User: The target is the biotin carboxyl carrier protein subunit of acetyl-CoA carboxylase from Gammaproteobacteria, and the binder is an antibody Fv. How does the starting design sit on it?

Target: MELDISTHVSGQIWKLEVSEGEMVSKEQIICIVECMKMEIPIVAAESGHLKCWHVSEQDSVIEGQSIGVLVKGV

Starting design: VH: QVQLVQSGAEVKKPGASVKVSCKVSGYNFGDYNLHWVRQAPGKGLEWMGGFLPLLGKTIYAQKFQGRVTMTEDTSTDTAYMELSSLRSEDTAVYYCATFYVDEDDDSRSVPWGRGTLVTVSS VL: QSALTQPPSASGSPGQSVTISCTGTSSDGGGLLSVSWYQQHPGKAPKLMIYEDSDRPSGVPDRFSGSKSGNTASLTVSGLQAEDEADYYCSSIADNGKTLVFGTGTKVTVL

Predicted starting complex, target first:
């Protein structure tokens, strides 16, 4: 099952912590968005594999924007 | 009822290859990740790699990189693990498993295959 | 990829509790992630007892419980019964999400 990864805040992609194909666990920090000088973590909703990112580090993003795809299941 | 049915035991000489099969029934084959795990006699479990159909990728444990090939045939719902350049330390039971857990219906959760003994002896 | 460290054996009398630890090393890419526990009787395939650190599959009795703190996970078997005599293995995501790794295994004996 593919799951959308979206940001809950507007800002700039500070760090993508996980590369395409890597396994992640539920609640693991996978991305950090810089918002007003604060580092806001985006976490994995489920354990699985990162399929792809739609964004790169330094990209501007808006609240609710899809930034990647997670495949549920290890 | 979902099952993983593995091929029978094999005896091989050092330097040969072995190809173990794992037939999936009860689910569409390409819907789940499929992993291979081995266990030498009296030893623990060792992950070898897996096939990830939704990512279109196969991943191999570094120890087996270059010696293992994992393939599939969707027309027969069968996965294959081929291990080449066999050595005596490759003697083990080889399991296939999906690691699938159905959180809503436990009858849909998939047990491991029963294992395939591969014996490598001179 | 180093195996996760488990005690080689543990034992208890019927009705007692046993707890099995599962510990990664700092070289395993940090803490344990998505811990599962497997029970294996002689000559049989492993059976999943716990997944996602503490969740039980349907059909596994609630006397099996899992927990995790930092780099150590634990399986506790309470109300020990004769059929609980088996080998137990933990597993975790390892190598920054690139691999899976199993523990060294623990033989549980019911006295």
């Amino acid at each position: 099952m593919e799951l959308d990864i979206s940001t809950h805040v507007s800002g700039q992609i500070w760090k993508l912590e996980v590369s395409e194909g890597e396994m992640v666990s539920k609640e693991q920090i996978i991305c950090i968005v810089e918002c007003m000088k604060m580092e806001i973590p985006i976490v994995a909703a489920e354990s699985g594999h990162l399929k792809c990112w739609h964004v790169s580090e330094q990209d501007s993003v808006i609240e609710g924007q899809s930034i990647g795809v997670l495949v549920k299941g290890v | 009822q979902v099952q993983l049915v593995q091929s029978g035991a094999e005896v091989k000489k050092p330097g040969a290859s072995v190809k173990v099969s794992c037939k999936v029934s009860g689910y569409n084959f390409g819907d789940y990740n499929l992993h291979w795990v081995r266990q030498a006699p009296g030893k623990g479990l060792e992950w070898m790699g897996g096939f990830l159909p939704l990512l279109g990728k196969t991943i191999y444990a570094q120890k087996f990189q270059g010696r293992v090939t994992m393939t599939e045939d969707t027309s027969t719902d069968t996965a294959y693990m081929e291990l080449s350049s066999l050595r005596s330390e490759d003697t083990a039971v080889y399991y296939c498993a999906t690691f699938y857990v159905d959180e809503d219906d436990d009858s849909r959760s998939v047990p491991w295959g029963r294992g395939t003994l591969v014996t490598v002896s001179s | 990829q180093s195996a996760l460290t488990q005690p080689p054996s543990a034992s208890g009398s019927p009705g007692q509790s046993v707890t099995i630890s599962c510990t990664g090393t700092s070289s395993d890419g940090g803490g344990l992630l998505s811990v599962s526990w497997y029970q294996q009787h002689p000559g049989k395939a492993p059976k999943l007892m716990i997944y996602e650190d503490s969740d039980r599959p349907s059909g596994v009795p609630d006397r099996f419980s899992g927990s995790k703190s930092g780099n150590t996970a634990s399986l506790t078997v309470s109300g020990l019964q004769a059929e609980d005599e088996a080998d137990y293995y933990c597993s975790s995501i390892a190598d920054n999400g690139k691999t899976l790794v199993f523990g060294t295994g623990t033989k549980v004996t019911v006295l």

Model: With each chain numbered sequentially, H: marks heavy-chain residues, L: marks light-chain residues, and target residues have no prefix. All structures and outcomes here are model predictions, and experiments could disagree.

H:N33 hydrogen-bonds to the backbone of G73 and V74 at the target's C-terminus, and H:H35 to that of V74. In CDR-H2, H:L52, H:L54 and H:L55 together cover G21, H49 and V71. CDR-L3 surrounds M23, with L:I93 and L:L100 against it and L:G97 bonded backbone to backbone, while L:K98 forms a salt bridge with E22. L:L33 rests on S25, and L:S34 and L:E52 hydrogen-bond to S47.

User: What does L:A94->G + L:T99->D do?

Model: It is predicted to be harmless but no improvement, so the starting design remains the baseline. In CDR-L3, L:94 has no steady target contact and L:99 only grazes M23, before and after. The L:K98 salt bridge disappears while H:W47 meets M23, suggesting that the bridge is dispensable or its loss is offset.

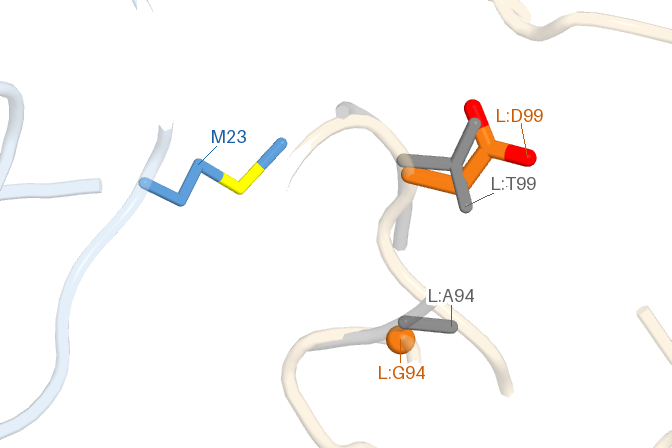
L:T99->D and L:A94->G near M23, with old side chains gray, new ones orange and target residues blue. Dashes in these pictures mark polar contacts in a single prediction; only those that persist from model to model count as bonds in the text.

User: And H:L52->Y + H:L55->I + L:L100->I?

Model: This mutant is predicted to be helpful and becomes the baseline. H:Y52 keeps the contact with H49, where an aromatic ring may suit the flat histidine. H:I55 retains G21, H49 and V71 and adds K51, while L:I100 stays against M23. A better fit on the same surfaces is plausible, but no single substitution can take the credit.

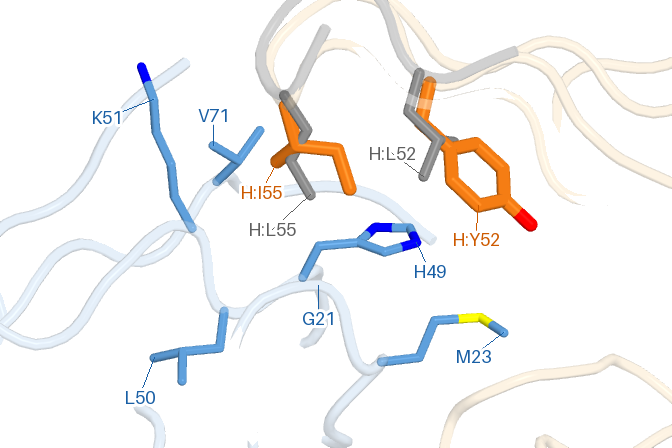
H:L55->I and H:L52->Y with G21, H49, K51 and V71.

User: What about L:N96->P + L:G97->N + L:K98->Q?

Model: The set is predicted to be harmful and is dropped. L:96 still skims E22, and L:N97 keeps the backbone bond while adding contact with M23. L:Q98 trades the E22 salt bridge for a hydrogen bond to the G21 backbone. Although H:Y52 and H:F99 gain contacts, L:E52 ends up near the likewise negative E46. Repulsion or a stiffer CDR-L3 may be responsible.

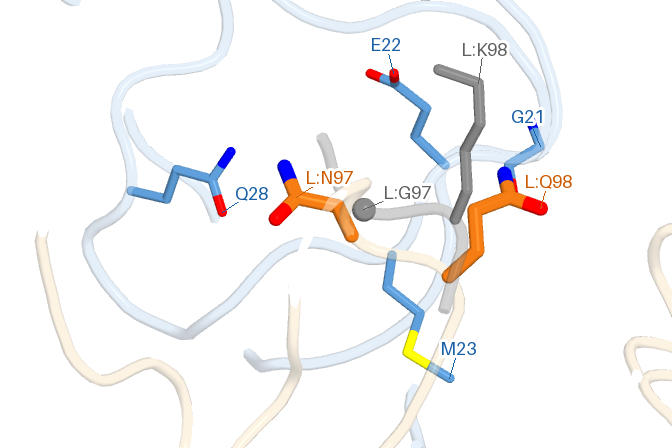
L:G97->N and L:K98->Q with G21, E22, M23 and Q28.

User: How does H:N33->F + H:L54->H + H:I55->H fare?

Model: It is predicted to be harmful, so the baseline stands. H:N33 in CDR-H1 hydrogen-bonds to H49, G73 and V74 in the baseline, whereas phenylalanine merely leans on H49. H:H54 loses V71, H:H55 retains only K51, and the binder shifts. Exchanging polar and hydrophobic character seems to mismatch these patches.

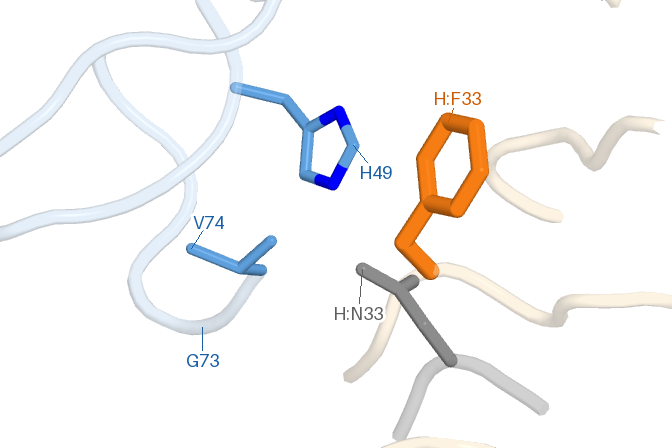
H:N33->F with H49, G73 and V74.

User: What happens with H:I55->Y + L:S34->Q?

Model: This pair is predicted to be very harmful and is discarded. In the baseline, H:I55 lies among G21, H49, K51 and V71, and L:S34 brushes S25 and S47. Larger side chains might crowd either site, but the mutant cannot be placed reliably, so its contacts are unknown.

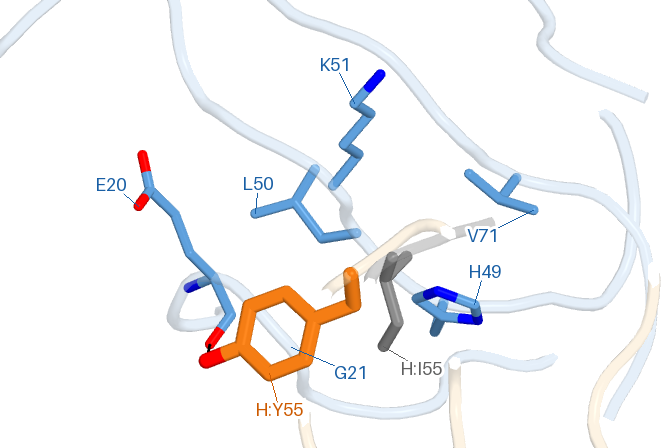
H:I55->Y with G21, H49, K51 and V71.

User: And H:V110->I + L:L33->K?

Model: Together they are predicted to be helpful, and both enter the baseline. H:110 in CDR-H3 makes no lasting target contact with either side chain. In CDR-L1, a leucine resting on S25 gives way to a lysine lightly touching S25 and Q28. Lysine may suit this polar edge, though the contacts do not clearly explain the gain.

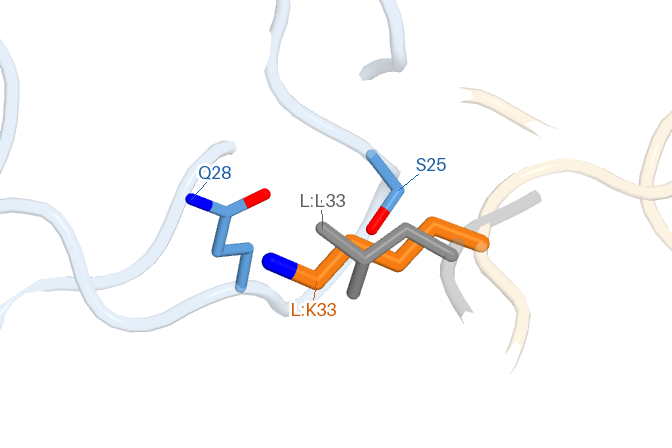
L:L33->K with S25 and Q28.

User: What comes of H:Y52->F + L:E52->H + L:K98->N?

Model: The mutant is predicted to be severely harmful and is not kept. It removes the hydroxyl from the ring against H49, the CDR-L2 carboxylate bonded to S47, and the charge paired with E22. No dependable binding arrangement emerges, so which loss matters is unclear.

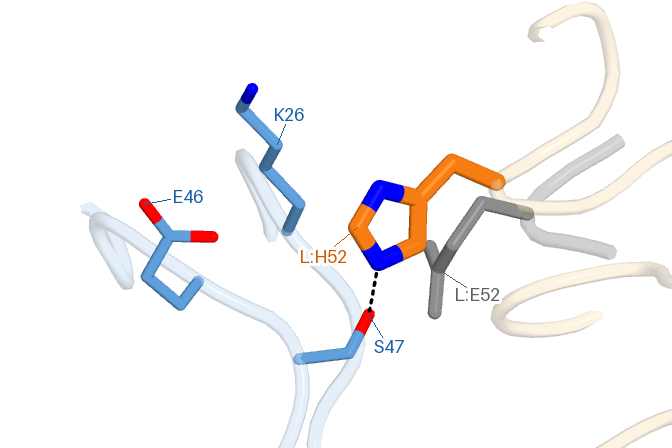
L:E52->H with K26, E46 and S47.

User: How about H:Y52->D + L:E52->D + L:G97->S?

Model: These are predicted to be very harmful, leaving the baseline unchanged. The new contacts cannot be modelled with confidence. H:D52 lacks a ring to cover H49, the shorter L:D52 may not reach S47, and serine may restrict the backbone that bonds to M23.

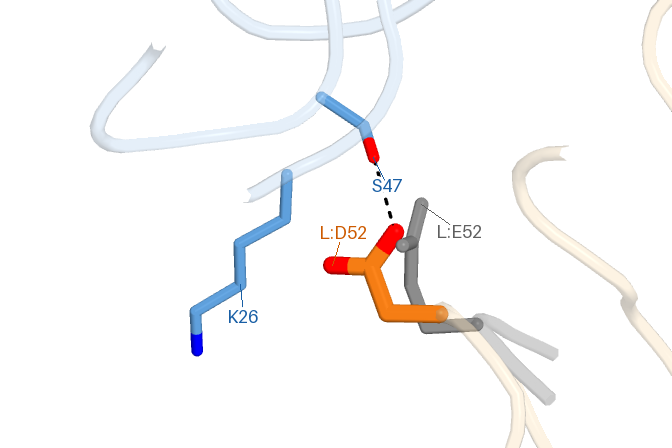
L:E52->D with K26 and S47.

User: And H:Y100->T + L:N96->I + L:K98->I?

Model: This combination is predicted to be strongly harmful and is set aside. In the baseline, H:Y100 of CDR-H3 lies against M1, L:N96 grazes E22, and L:K98 pairs with it. Isoleucines would plausibly be poor neighbours for that acid, but the mutant's placement is too uncertain to tell.

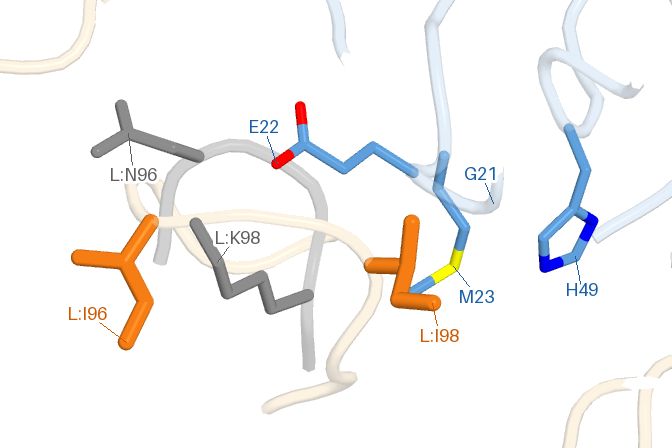
L:K98->I and L:N96->I laid onto the earlier design's pose, with G21, E22, M23 and H49.

User: What does L:S34->A + L:A94->G do?

Model: The pair is predicted to be helpful and is carried forward. L:A34 brushes S25 and S47 as serine does, and L:94 still has no steady contact. The H:N33 bond to G73 goes, as do the contacts of H:I55 with V71 and H:K57 with G21, so contacts do not explain the gain. L:A94->G also appears in the earlier neutral pair, which hints at a role for L:A34 without isolating it.

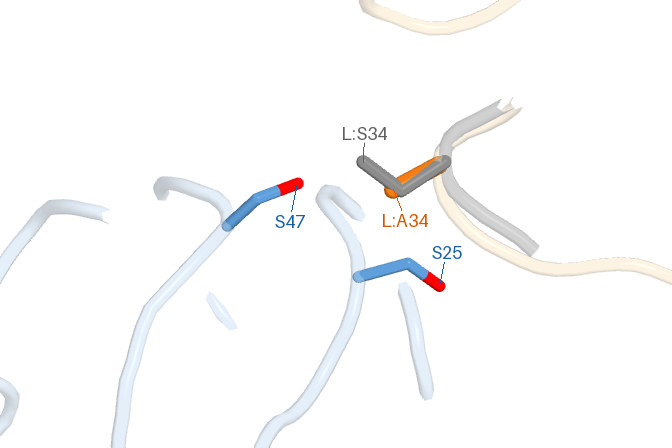
L:S34->A with S25 and S47.

User: What about H:F99->M + L:I93->L + L:K98->R?

Model: They are predicted to be very harmful, and the baseline holds. There, L:I93 spans M23 and V74, H:F99 skims V74, and L:K98 now only grazes M23. The mutant has no trustworthy placement. Since charge and hydrophobicity are broadly preserved, side-chain shape may be what matters.

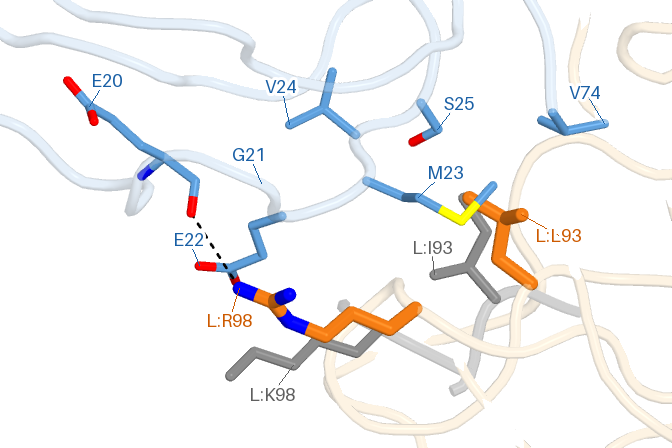
L:I93->L and L:K98->R with E22, M23 and V74.

User: How does H:N33->Y + H:Y52->M + L:I100->F turn out?

Model: It is predicted to be severely harmful and is dropped. H:Y33 rests on H49 but lacks asparagine's hydrogen bond to it and contact with V74. H:M52 keeps H49 and reaches G21, which H:I55 loses, while L:F100 stays on M23. A new salt bridge between H:E103 and K72 apparently cannot compensate.

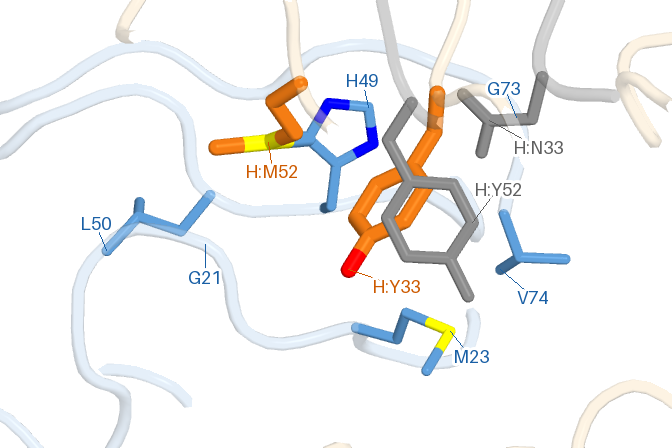
H:N33->Y and H:Y52->M with G21, H49, G73 and V74.

User: And L:G97->K + L:T99->L?

Model: This mutant is predicted to be strongly harmful, so neither substitution stays. L:97 keeps its backbone bond to M23, and L:99 its light touch. Farther away, H:N33 exchanges H49 and V74 for a bond to G73, H:I55 leaves G21, and L:E52 meets K26 but nears the negative E46. A change in CDR-L3 may thus disturb the wider interface.

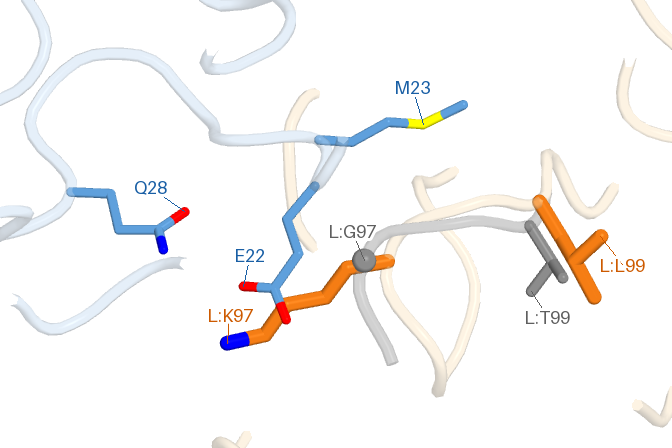
L:G97->K and L:T99->L with E22, M23 and Q28.

User: What happens with H:N33->H + H:H35->I + L:I93->M?

Model: The set is predicted to be harmful and is not adopted. H:H33 lies against G73 and V74 without the H49 hydrogen bond, and H:I35 loses the bond to the V74 backbone. L:M93 adds V24 and S25 to its contacts, but the binder shifts and L:G97 loses its bond to M23. Extra surface contact seems a poor trade for those hydrogen bonds.

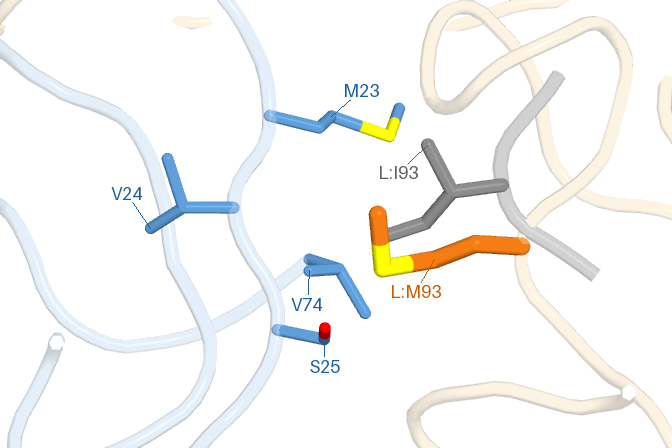
L:I93->M with M23, V24, S25 and V74.

User: How about H:Y52->L + L:G97->Y?

Model: These are predicted to be very harmful, so the baseline stays. H:L52 still meets H49, L:Y97 keeps the M23 bond and adds E22, and H:I55 regains V71. The contacts leave the decline unexplained, though losing the H:52 ring or glycine's flexibility could contribute.

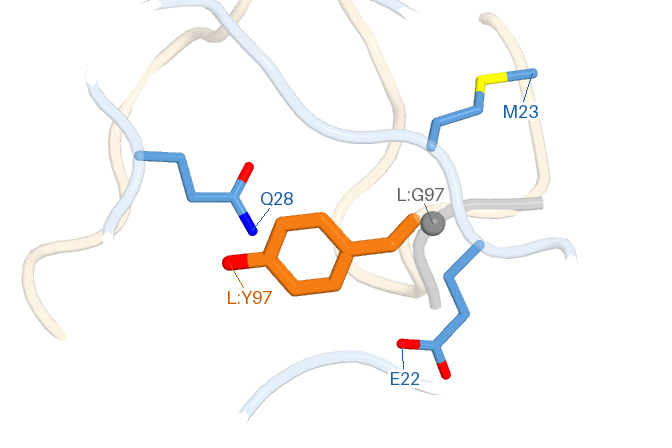
L:G97->Y with E22, M23 and Q28.

User: And H:Y52->L + L:K33->L + L:A34->G?

Model: The mutant is predicted to be severely harmful and is discarded. H:L52 now only grazes H49, L:33 moves from S25 to Q28, and L:G34 loses the light touch on S47. The H:N33 bond to G73, the H:I55 contact with V71 and the L:K98 salt bridge return, but a looser fit at the substituted sites may outweigh them.

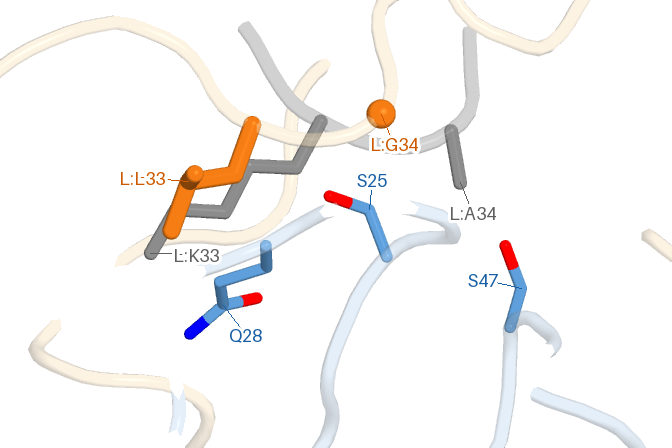
L:K33->L and L:A34->G with S25, Q28 and S47.

User: Which design is best overall?

Model: It carries H:L52->Y + H:L55->I + H:V110->I + L:L33->K + L:S34->A + L:A94->G + L:L100->I. It is predicted to be far better than the start, with a confidently modelled interface.

Final design: VH: QVQLVQSGAEVKKPGASVKVSCKVSGYNFGDYNLHWVRQAPGKGLEWMGGFYPLIGKTIYAQKFQGRVTMTEDTSTDTAYMELSSLRSEDTAVYYCATFYVDEDDDSRSIPWGRGTLVTVSS VL: QSALTQPPSASGSPGQSVTISCTGTSSDGGGLKAVSWYQQHPGKAPKLMIYEDSDRPSGVPDRFSGSKSGNTASLTVSGLQAEDEADYYCSSIGDNGKTIVFGTGTKVTVL

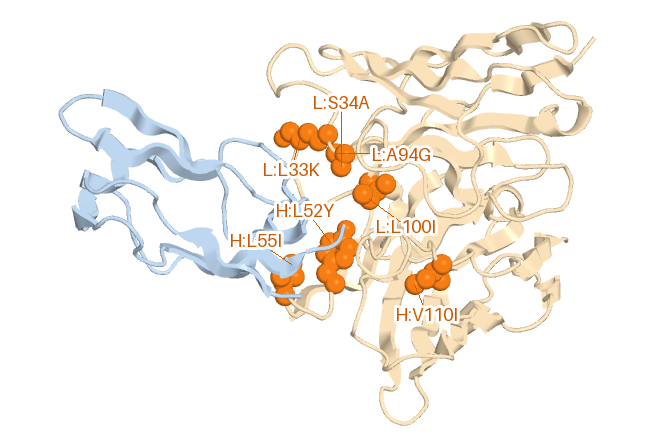
The whole final complex, with the target pale blue, the binder pale orange and side chains that differ from the start as orange spheres.

User: What does this target want from a binder?

Model: The predictions favor hydrophobic contact framed by hydrogen bonds. That means tyrosine at H:52 against H49, branched aliphatic residues at H:54 and H:55 over V71, G21 and H49, and isoleucines at L:93 and L:100 on M23, with L:I93 also reaching V74. The polar anchors are H:N33 to H49, H:H35 to the V74 backbone, L:E52 to S47, and L:G97 to the M23 backbone. Near S25, the favored design has lysine at L:33 and a small alanine at L:34.

Because the substitutions come in groups, these preferences are inferences. The predictions disfavor mutants that put rings at H:33, replace L:G97 or H:Y52, or alter L:E52 or L:I93, even conservatively. Those replacing L:K98 also fare poorly, although the best design lacks its salt bridge. Avoid giving up the anchors for added bulk, since new contacts alone do not ensure better predicted binding.